Nanobody variants against a Bacillaceae universal stress protein

The target is a nucleotide-binding universal stress protein of the UspA family, from Bacillaceae. Its site is a mostly helical surface with a few loop residues, and the binder is a nanobody (VHH).

Target sequence: MKKKYLVPVDGSDHSLRALEYAIEHAKETGSGILLVHVQPEYNTHNIRRFITKEQIKEYQQEMAEEAFRATEPLLAQSDVPAEKVMLTGIASDEICRLARTEKVKGIIMGSRGLGRVKGSVLGSISYSVLHTADVPVTVVP

Starting binder sequence: QLQLVESGGGLVQAGGSMRLSCAASRNIDNYIVGWHRQAPGKQRELVAKIVLGLTDYADSVKGRFTISRDNTKNTVYLQMNSLKVEDTAVYYCAAVDLDTDALYWGQGTQVTVSS

The two are predicted to dock like this:
Amino acid sequence: MKKKYLVPVDGSDHSLRALEYAIEHAKETGSGILLVHVQPEYNTHNIRRFITKEQIKEYQQEMAEEAFRATEPLLAQSDVPAEKVMLTGIASDEICRLARTEKVKGIIMGSRGLGRVKGSVLGSISYSVLHTADVPVTVVP
Amino acid sequence: QLQLVESGGGLVQAGGSMRLSCAASRNIDNYIVGWHRQAPGKQRELVAKIVLGLTDYADSVKGRFTISRDNTKNTVYLQMNSLKVEDTAVYYCAAVDLDTDALYWGQGTQVTVSS
């Protein structure tokens, strides 16, 4: 079984540039790609006053589908095998846990996501992944 | 702090139409947004909401009311058609921050439907 690069995606330009880099790297190494999208659980007091658990699941699925749909033009241009996984939880924790369980070659991710962290070169998720991961991490600007 | 300001309420005859607007003080893309109403002597009830393009309505207004938003204007709308006397209430805009769970309310706008 060929090893894979883990690529977190959220539909942002940063994540798509990271995916583009990952596709080229996977071609060169004969590797696959494992795409992951992580949604928050949204199990908090005020959110639950407005939406049911079923509506939360629908929302999470729609966000994941949007993030994965954004990757399709890049994936269609190549024959690199790609798998898609949606997870819920704390993004950096779930990314690092998935990397361990799937025994990935490394994590290739954008420097920032959809977040609005002003004045920072790294988003909070990429910073936490760099601090926590047990595998090589490539951050693509 | 997110601030919400409702407008567009007033007096309307039964069978008529009205559009409410809720102007947000900043971008609301990452919020659950909705309209609630409170009739005299009754509890505040959810009327309509939007979560990621998914809309949901109270049974009492389904088919008559439409919620929408314009993210370029940070504004949420409630189009109310075929109004009934029972729709008389103060209408409140609400938003919940999906990141922080913070809940924000507008001050409300009165809608009065006369027969």
């Amino acid at each position: 079984m060929k090893k894979k690069y883990l690529v977190p995606v959220d539909g942002s330009d940063h994540s798509l540039r990271a995916l583009e880099y990952a596709i080229e790297h996977a071609k060169e190494t004969g590797s696959g790609i494992l795409l992951v999208h992580v949604q928050p659980e949204y199990n908090t007091h005020n959110i639950r006053r407005f939406i049911t658990k079923e509506q939360i699941k629908e929302y999470q699925q729609e966000m994941a589908e949007e993030a994965f749909r954004a990757t399709e033009p890049l994936l269609a241009q190549s024959d690199v095998p790609a798998e898609k996984v949606m997870l819920t939880g704390i993004a950096s924790d779930e990314i690092c846990r998935l990397a361990r369980t799937e025994k990935v070659k490394g994590i290739i991710m954008g420097s920032r996501g959809l977040g609005r962290v002003k004045g920072s070169v790294l988003g909070s998720i990429s910073y936490s992944v760099l601090h926590t991961a047990d595998v090589p991490v490539t951050v693509v600007p | 702090q997110l601030q919400l300001v409702e407008s567009g309420g007033g007096l309307v005859q039964a069978g008529g139409s009205m559009r409410l607007s809720c102007a947000a003080s900043r971008n609301i893309d990452n919020y659950i947004v909705g309209w609630h109403r409170q009739a005299p002597g009754k509890q505040r009830e959810l009327v309509a909401k939007i979560v990621l393009g998914l809309t949901d309505y109270a049974d009492s207004v389904k088919g008559r009311f439409t919620i929408s938003r314009d993210n370029t204007k940070n504004t949420v709308y409630l189009q109310m058609n075929s109004l009934k006397v029972e729709d008389t209430a103060v209408y409140y805009c609400a938003a919940v921050d999906l990141d922080t769970d913070a809940l924000y309310w507008g001050q409300g706008t009165q809608v009065t439907v006369s027969s």

On the target, the site runs from Tyr42 to Glu66. Numbering is sequential along each chain and follows no antibody scheme. All structures and binding outcomes here are computed, not measured. Each variant is made from the running best, initially the starting binder, and compared with it.

1. Asp101Asn changes a CDR3 residue that hydrogen-bonds to target Thr44 and to the backbone of target His45, Asn46 and Ile47. Adding it to the binder should make binding weaker, so Asp101 stays. The variant cannot be placed reliably on the target, leaving its contacts unknown. Backbone NH groups at the start of a helix suit a carboxylate, and a neutral amide probably caps them less well.

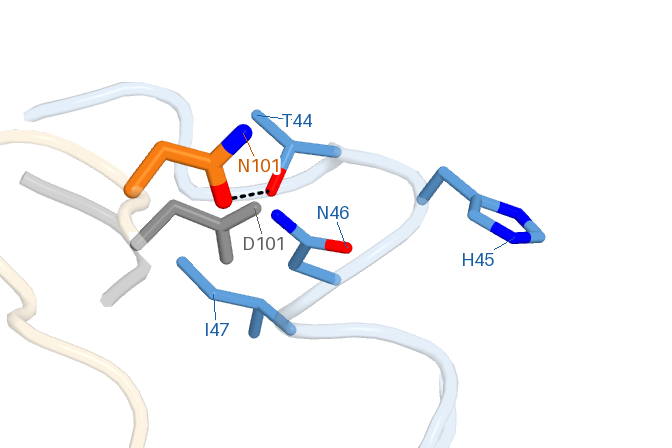
Asp101Asn beside target Thr44, His45, Asn46 and Ile47, with the old side chain gray, the new one orange and target residues blue. Here and below, any dashes link polar atoms that lie close in one sampled model; a bond that most other predictions lack is treated as absent in the text.

2. Asp99Gln and Asp101Arg come together in CDR3, where Asp99 has no steady partner and Asp101 holds the target from Thr44 to Ile47. With both in place, predicted binding falls, and neither is kept. No dependable structure of the complex emerges. A long, positive arginine is a likely mismatch for the start of a helix, although its effect is not separated from that of Asp99Gln.

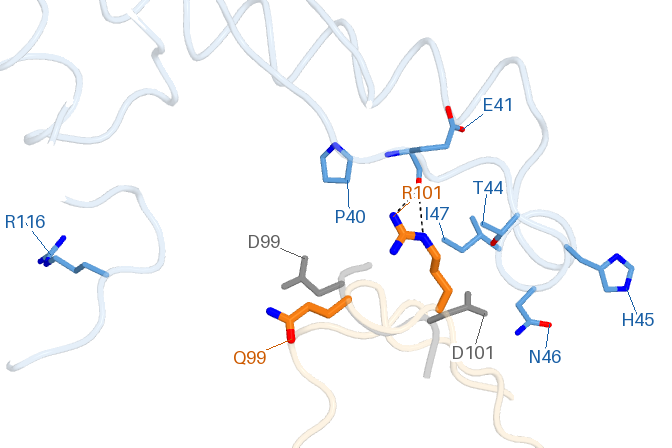
Asp101Arg and Asp99Gln, with target Thr44 to Ile47 and Arg116.

3. Gly53Lys adds a side chain at a CDR2 position with no lasting target contact. It strengthens modelled binding to the target and joins the running best. The lysine only grazes target Glu62 and Glu66, so the gain may come from general attraction between its positive charge and this acidic stretch of helix.

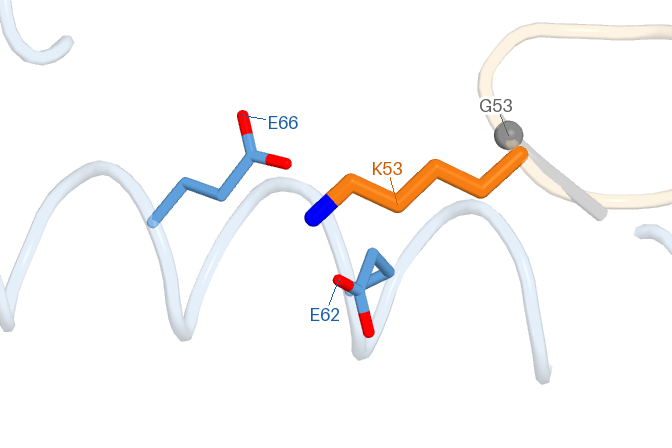
Gly53Lys, with target Glu62 and Glu66.

4. Leu52His in CDR2 is paired with Leu98Met in CDR3. Leu52 rests against target Tyr59 and Met63, and Leu98 against target Tyr42, Ile47 and Tyr59. Adding the pair is expected to make binding tighter, and both are carried forward. His52 keeps the leucine's partners and also hydrogen-bonds to target Glu66, which now forms a salt bridge with binder Lys53. Met98 stays on the tyrosines but leaves Ile47. The polar bonds to Glu66 are a plausible source of the gain, but neither substitution can be credited alone.

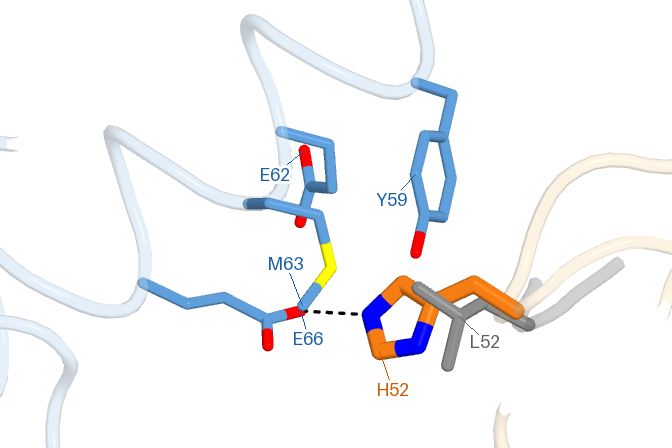
Leu52His, with target Tyr59, Glu62, Met63 and Glu66.

5. Leu54Pro and Asp56Gln alter CDR2, where Leu54 lies against target Glu58 and Tyr59 and Asp56 hydrogen-bonds to target Gln55. With these in place, computed binding falls sharply, and the running best stands. Neither new residue holds a target contact. Binder Lys49 loses its hold on target Ile51 and Gln55, and binder His52 its hydrogen bond to target Glu66, while new contacts include a backbone hydrogen bond from binder Thr55 to target Gln55. Such widespread change suggests a shifted loop, perhaps because proline restricts the backbone, though the lost aspartate may matter too.

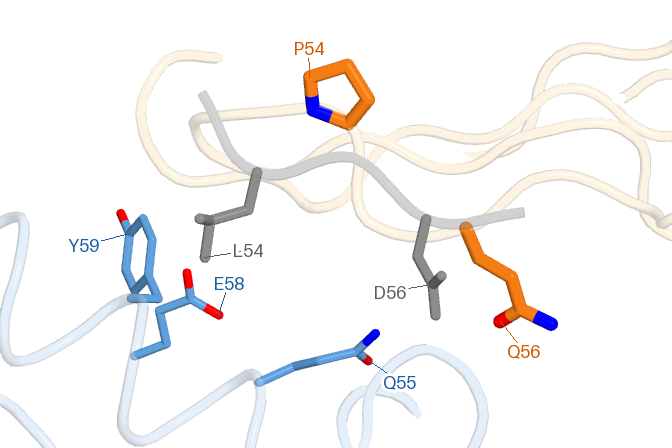
Leu54Pro and Asp56Gln, with target Gln55, Glu58 and Tyr59.

6. Asp101Tyr puts an aromatic ring in place of the CDR3 carboxylate that bonds to target Thr44 and the backbone just beyond it. It is predicted to weaken binding to the target and is dropped. Tyr101 lies against target Tyr42, Thr44 and Ile47, and its own backbone still bonds to target Asn46, but the side-chain hydrogen bonds are gone. Extra packing apparently cannot replace them, which fits the asparagine and arginine variants as well.

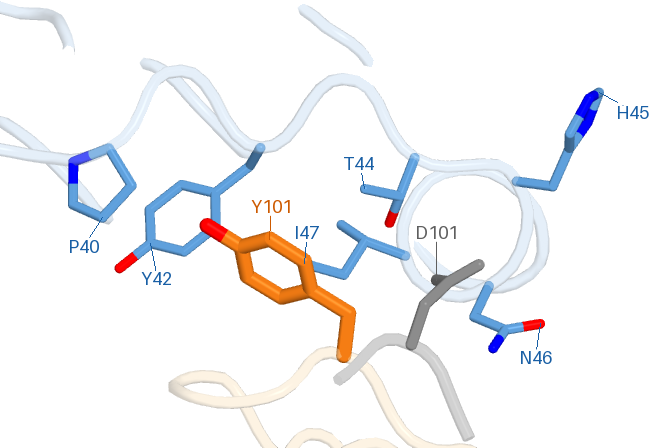
Asp101Tyr, with target Tyr42 and Thr44 to Ile47.

7. Val51Phe in CDR2 accompanies Met98Val in CDR3. Both old residues touch target Tyr59, and Met98 also reaches target Tyr42. Adding these substitutions should make binding weaker, so neither is retained. Phe51 spans both tyrosines, while Val98 trades Tyr59 for target Ile47. Binder His52 no longer packs against target Glu66, nor binder Leu54 against target Glu58. The bulky ring may displace its CDR2 neighbours, or the short valine may fill its space less well.

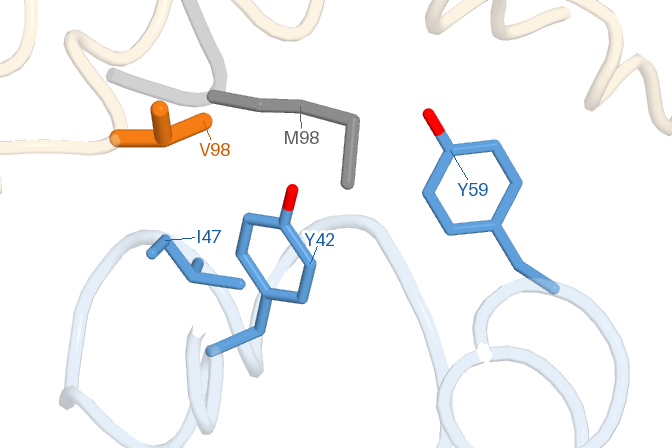
Met98Val, with target Tyr42, Ile47 and Tyr59.

8. Asp97Glu lengthens an acidic CDR3 side chain that has no regular contact with the target. With it in place, predicted binding stays level, and the running best keeps Asp97. The glutamate finds no partner either, and preserving the charge outside the interface probably changes little.

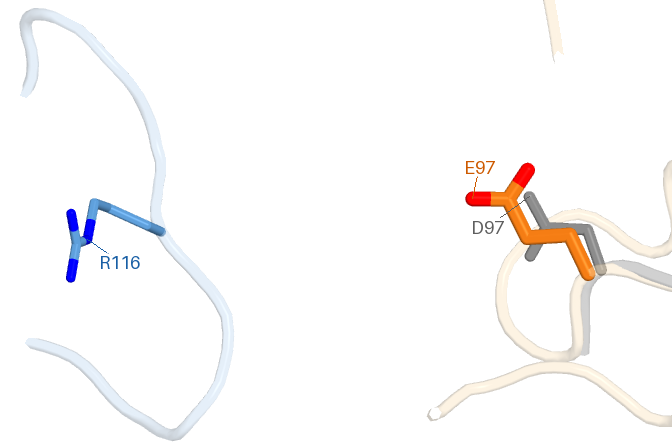
Asp97Glu, with target Arg116.

9. Leu54Trp and Leu103Glu replace a CDR2 leucine on target Glu58 and Tyr59 and a CDR3 leucine on target Asn46 and Phe50. The pair greatly weakens modelled binding and is set aside. Trp54 touches target Gln55 and Glu58 but leaves Tyr59. Glu103 keeps Asn46 and forms a salt bridge with target Arg49, but leaves Phe50. Each position thus gives up an aromatic partner, a loss the salt bridge seemingly cannot offset, and either could carry most of the cost.

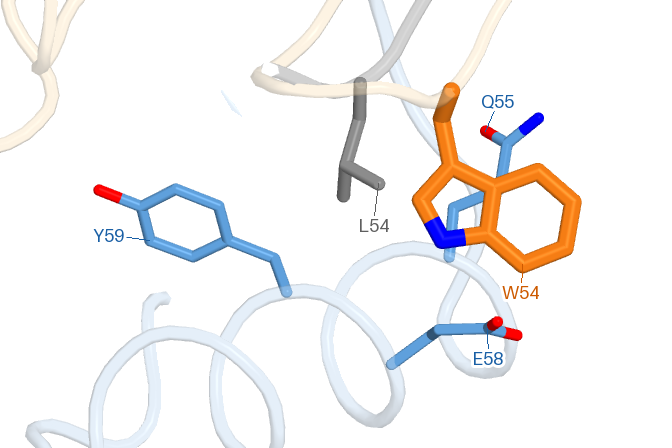
Leu54Trp, with target Gln55, Glu58 and Tyr59.

10. Val51Leu slightly enlarges a CDR2 residue that sits against target Tyr59. Adding it should make little difference to binding, and Val51 stays. The leucine touches the same tyrosine, and binder Met98 picks up target Ile47. Either aliphatic side chain appears to serve here.

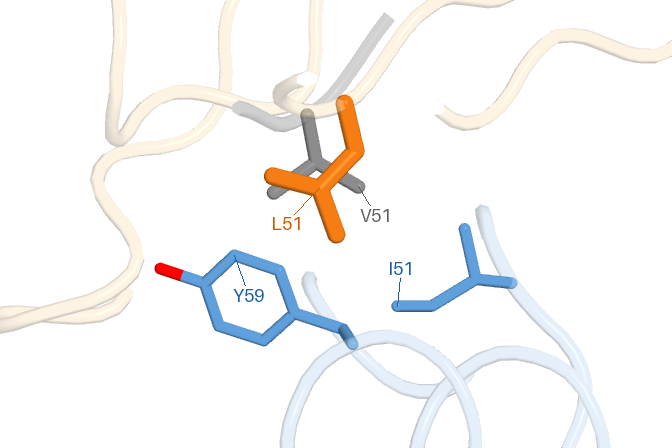
Val51Leu, with target Ile51 and Tyr59.

11. Asp97Val and Thr100Glu change CDR3 residues that both lack a steady target partner. With the pair in place, predicted binding falls steeply, and it is not carried forward. Neither new residue settles against the target, so the contacts do not explain the result. An altered loop shape next to binder Asp101 is one possibility.

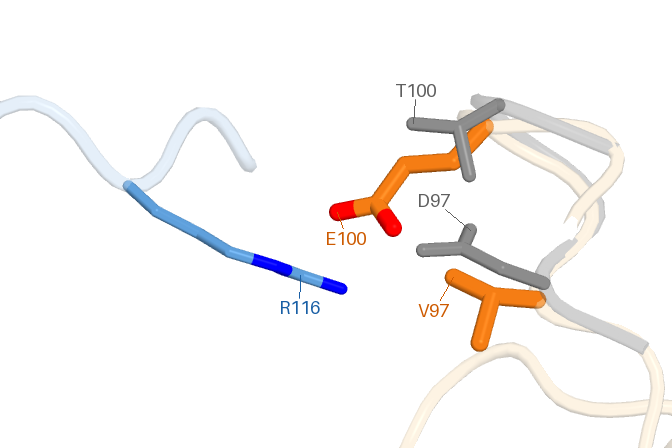
Asp97Val and Thr100Glu, with target Arg116.

12. Ile32Met in CDR1 comes with Asp99Ser in CDR3. Ile32 nestles against target Ile47, Phe50 and Ile51, whereas Asp99 has no fixed partner. The pair leaves computed binding about unchanged, and the running best stands. Ser99 remains free, and Met32 keeps Phe50 and Ile51 but loses Ile47. Binder Met98 now reaches target Ile47 and Ile51, which may compensate. Binder His52 also loses target Glu66, suggesting that this contact is not essential.

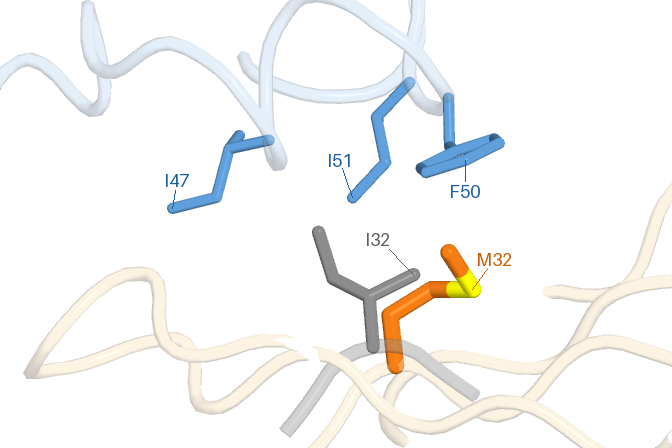
Ile32Met, with target Ile47, Phe50 and Ile51.

13. Ile32Leu changes the same CDR1 residue on target Ile47, Phe50 and Ile51, while Asp97Gly removes an unengaged CDR3 side chain. Adding both should leave binding much the same, and neither is adopted. Leu32 loses Ile47, which binder Met98 takes up and Gly97 just brushes, and binder Ala94 leaves target Phe50. This hydrophobic patch seems to tolerate some repacking among side chains of similar size.

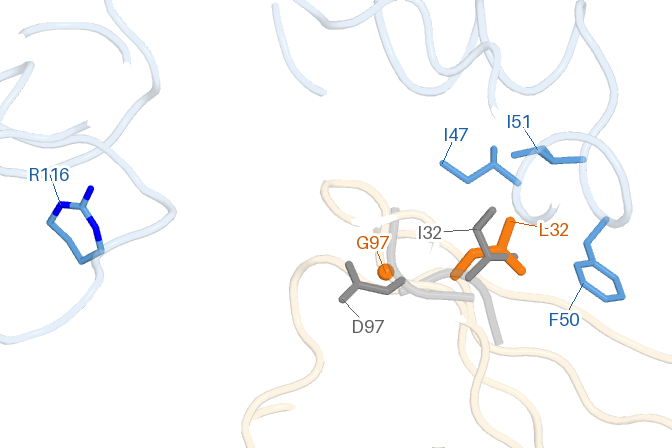
Ile32Leu and Asp97Gly, with target Ile47, Phe50, Ile51 and Arg116.

14. Val96His and Asp99Tyr both lie in CDR3, where Val96 fits against target Asn46, Ile47 and Phe50 and Asp99 makes no lasting contact. With both in place, modelled binding falls far below that of the running best, which is retained. His96 has the valine's partners, and Tyr99 leans on target Arg116. Binder Ile32, Lys49 and Ala94 lose target Ile47, Ile51 and Phe50 respectively, though each of these losses is tolerated in variant 12 or 13. A larger, polar ring probably suits this hydrophobic spot poorly, but a cost from Tyr99 cannot be excluded.

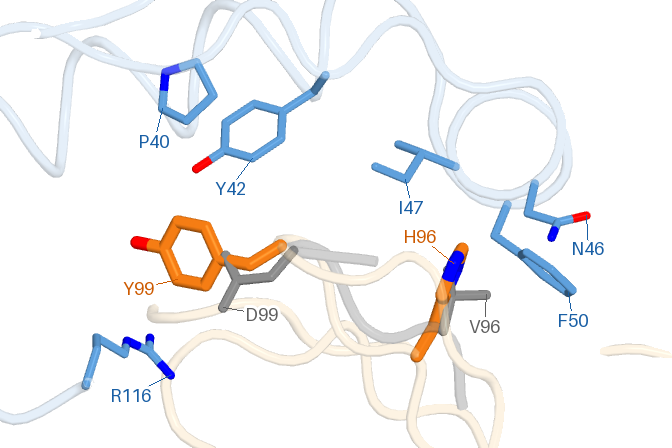
Val96His and Asp99Tyr, with target Asn46, Ile47, Phe50 and Arg116.

15. Asp99Glu extends a CDR3 side chain with no steady hold on the target. It leaves predicted binding essentially unchanged, so Asp99 stays. Glu99 reaches target Arg116 and forms a salt bridge. At the rim of an interface, such a bridge may barely repay the cost of shedding water and fixing flexible side chains.

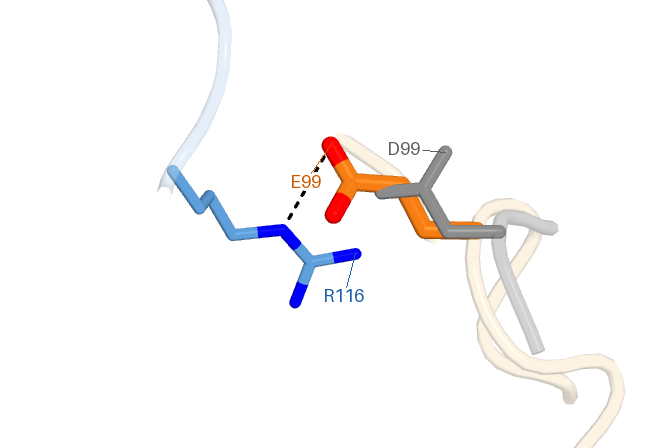
Asp99Glu, with target Arg116.

The best design overall is variant 4, which carries Gly53Lys, Leu52His and Leu98Met. It is predicted to bind far better than the starting binder, with moderate confidence in the modelled interface.

Final binder sequence: QLQLVESGGGLVQAGGSMRLSCAASRNIDNYIVGWHRQAPGKQRELVAKIVHKLTDYADSVKGRFTISRDNTKNTVYLQMNSLKVEDTAVYYCAAVDMDTDALYWGQGTQVTVSS

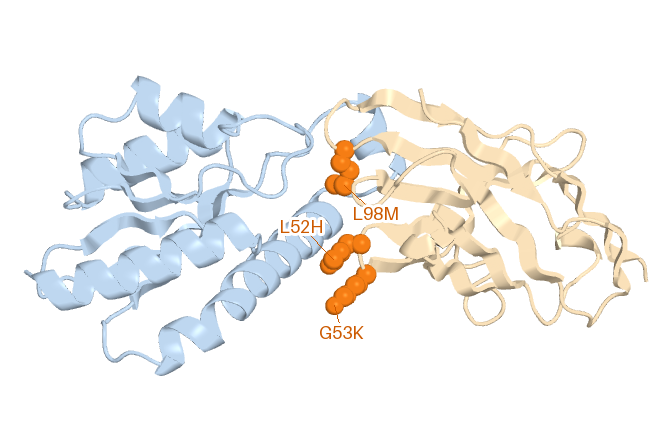
The final complex, with the target pale blue, the binder pale orange and side chains that differ from the start as orange spheres.

The predictions favor aspartate at binder position 101, where it bonds to target Thr44 and the start of the following helix. Around target Ile47, Phe50 and Ile51, they favor moderately sized hydrophobic side chains: binder Val96, Leu103, and isoleucine, leucine or methionine at 32. Binder His36, Lys49 and Ala94 also touch this patch but are not varied. Against target Tyr59, the favored binder has valine or leucine at 51, Leu54 and Met98. Its Asp56 bonds to target Gln55, and its His52 and positively charged Lys53 face target Glu66.

The predictions argue against replacing binder Asp101, even with asparagine. On the evidence of paired substitutions only, they also disfavor polar residues at binder positions 96 and 103, proline or tryptophan at 54, glutamine at 56, Val51Phe with Met98Val, and Asp97Val with Thr100Glu. A new salt bridge to target Arg116 brings no predicted gain, and one to target Arg49 does not rescue a variant that gives up packing on the target's aromatic rings.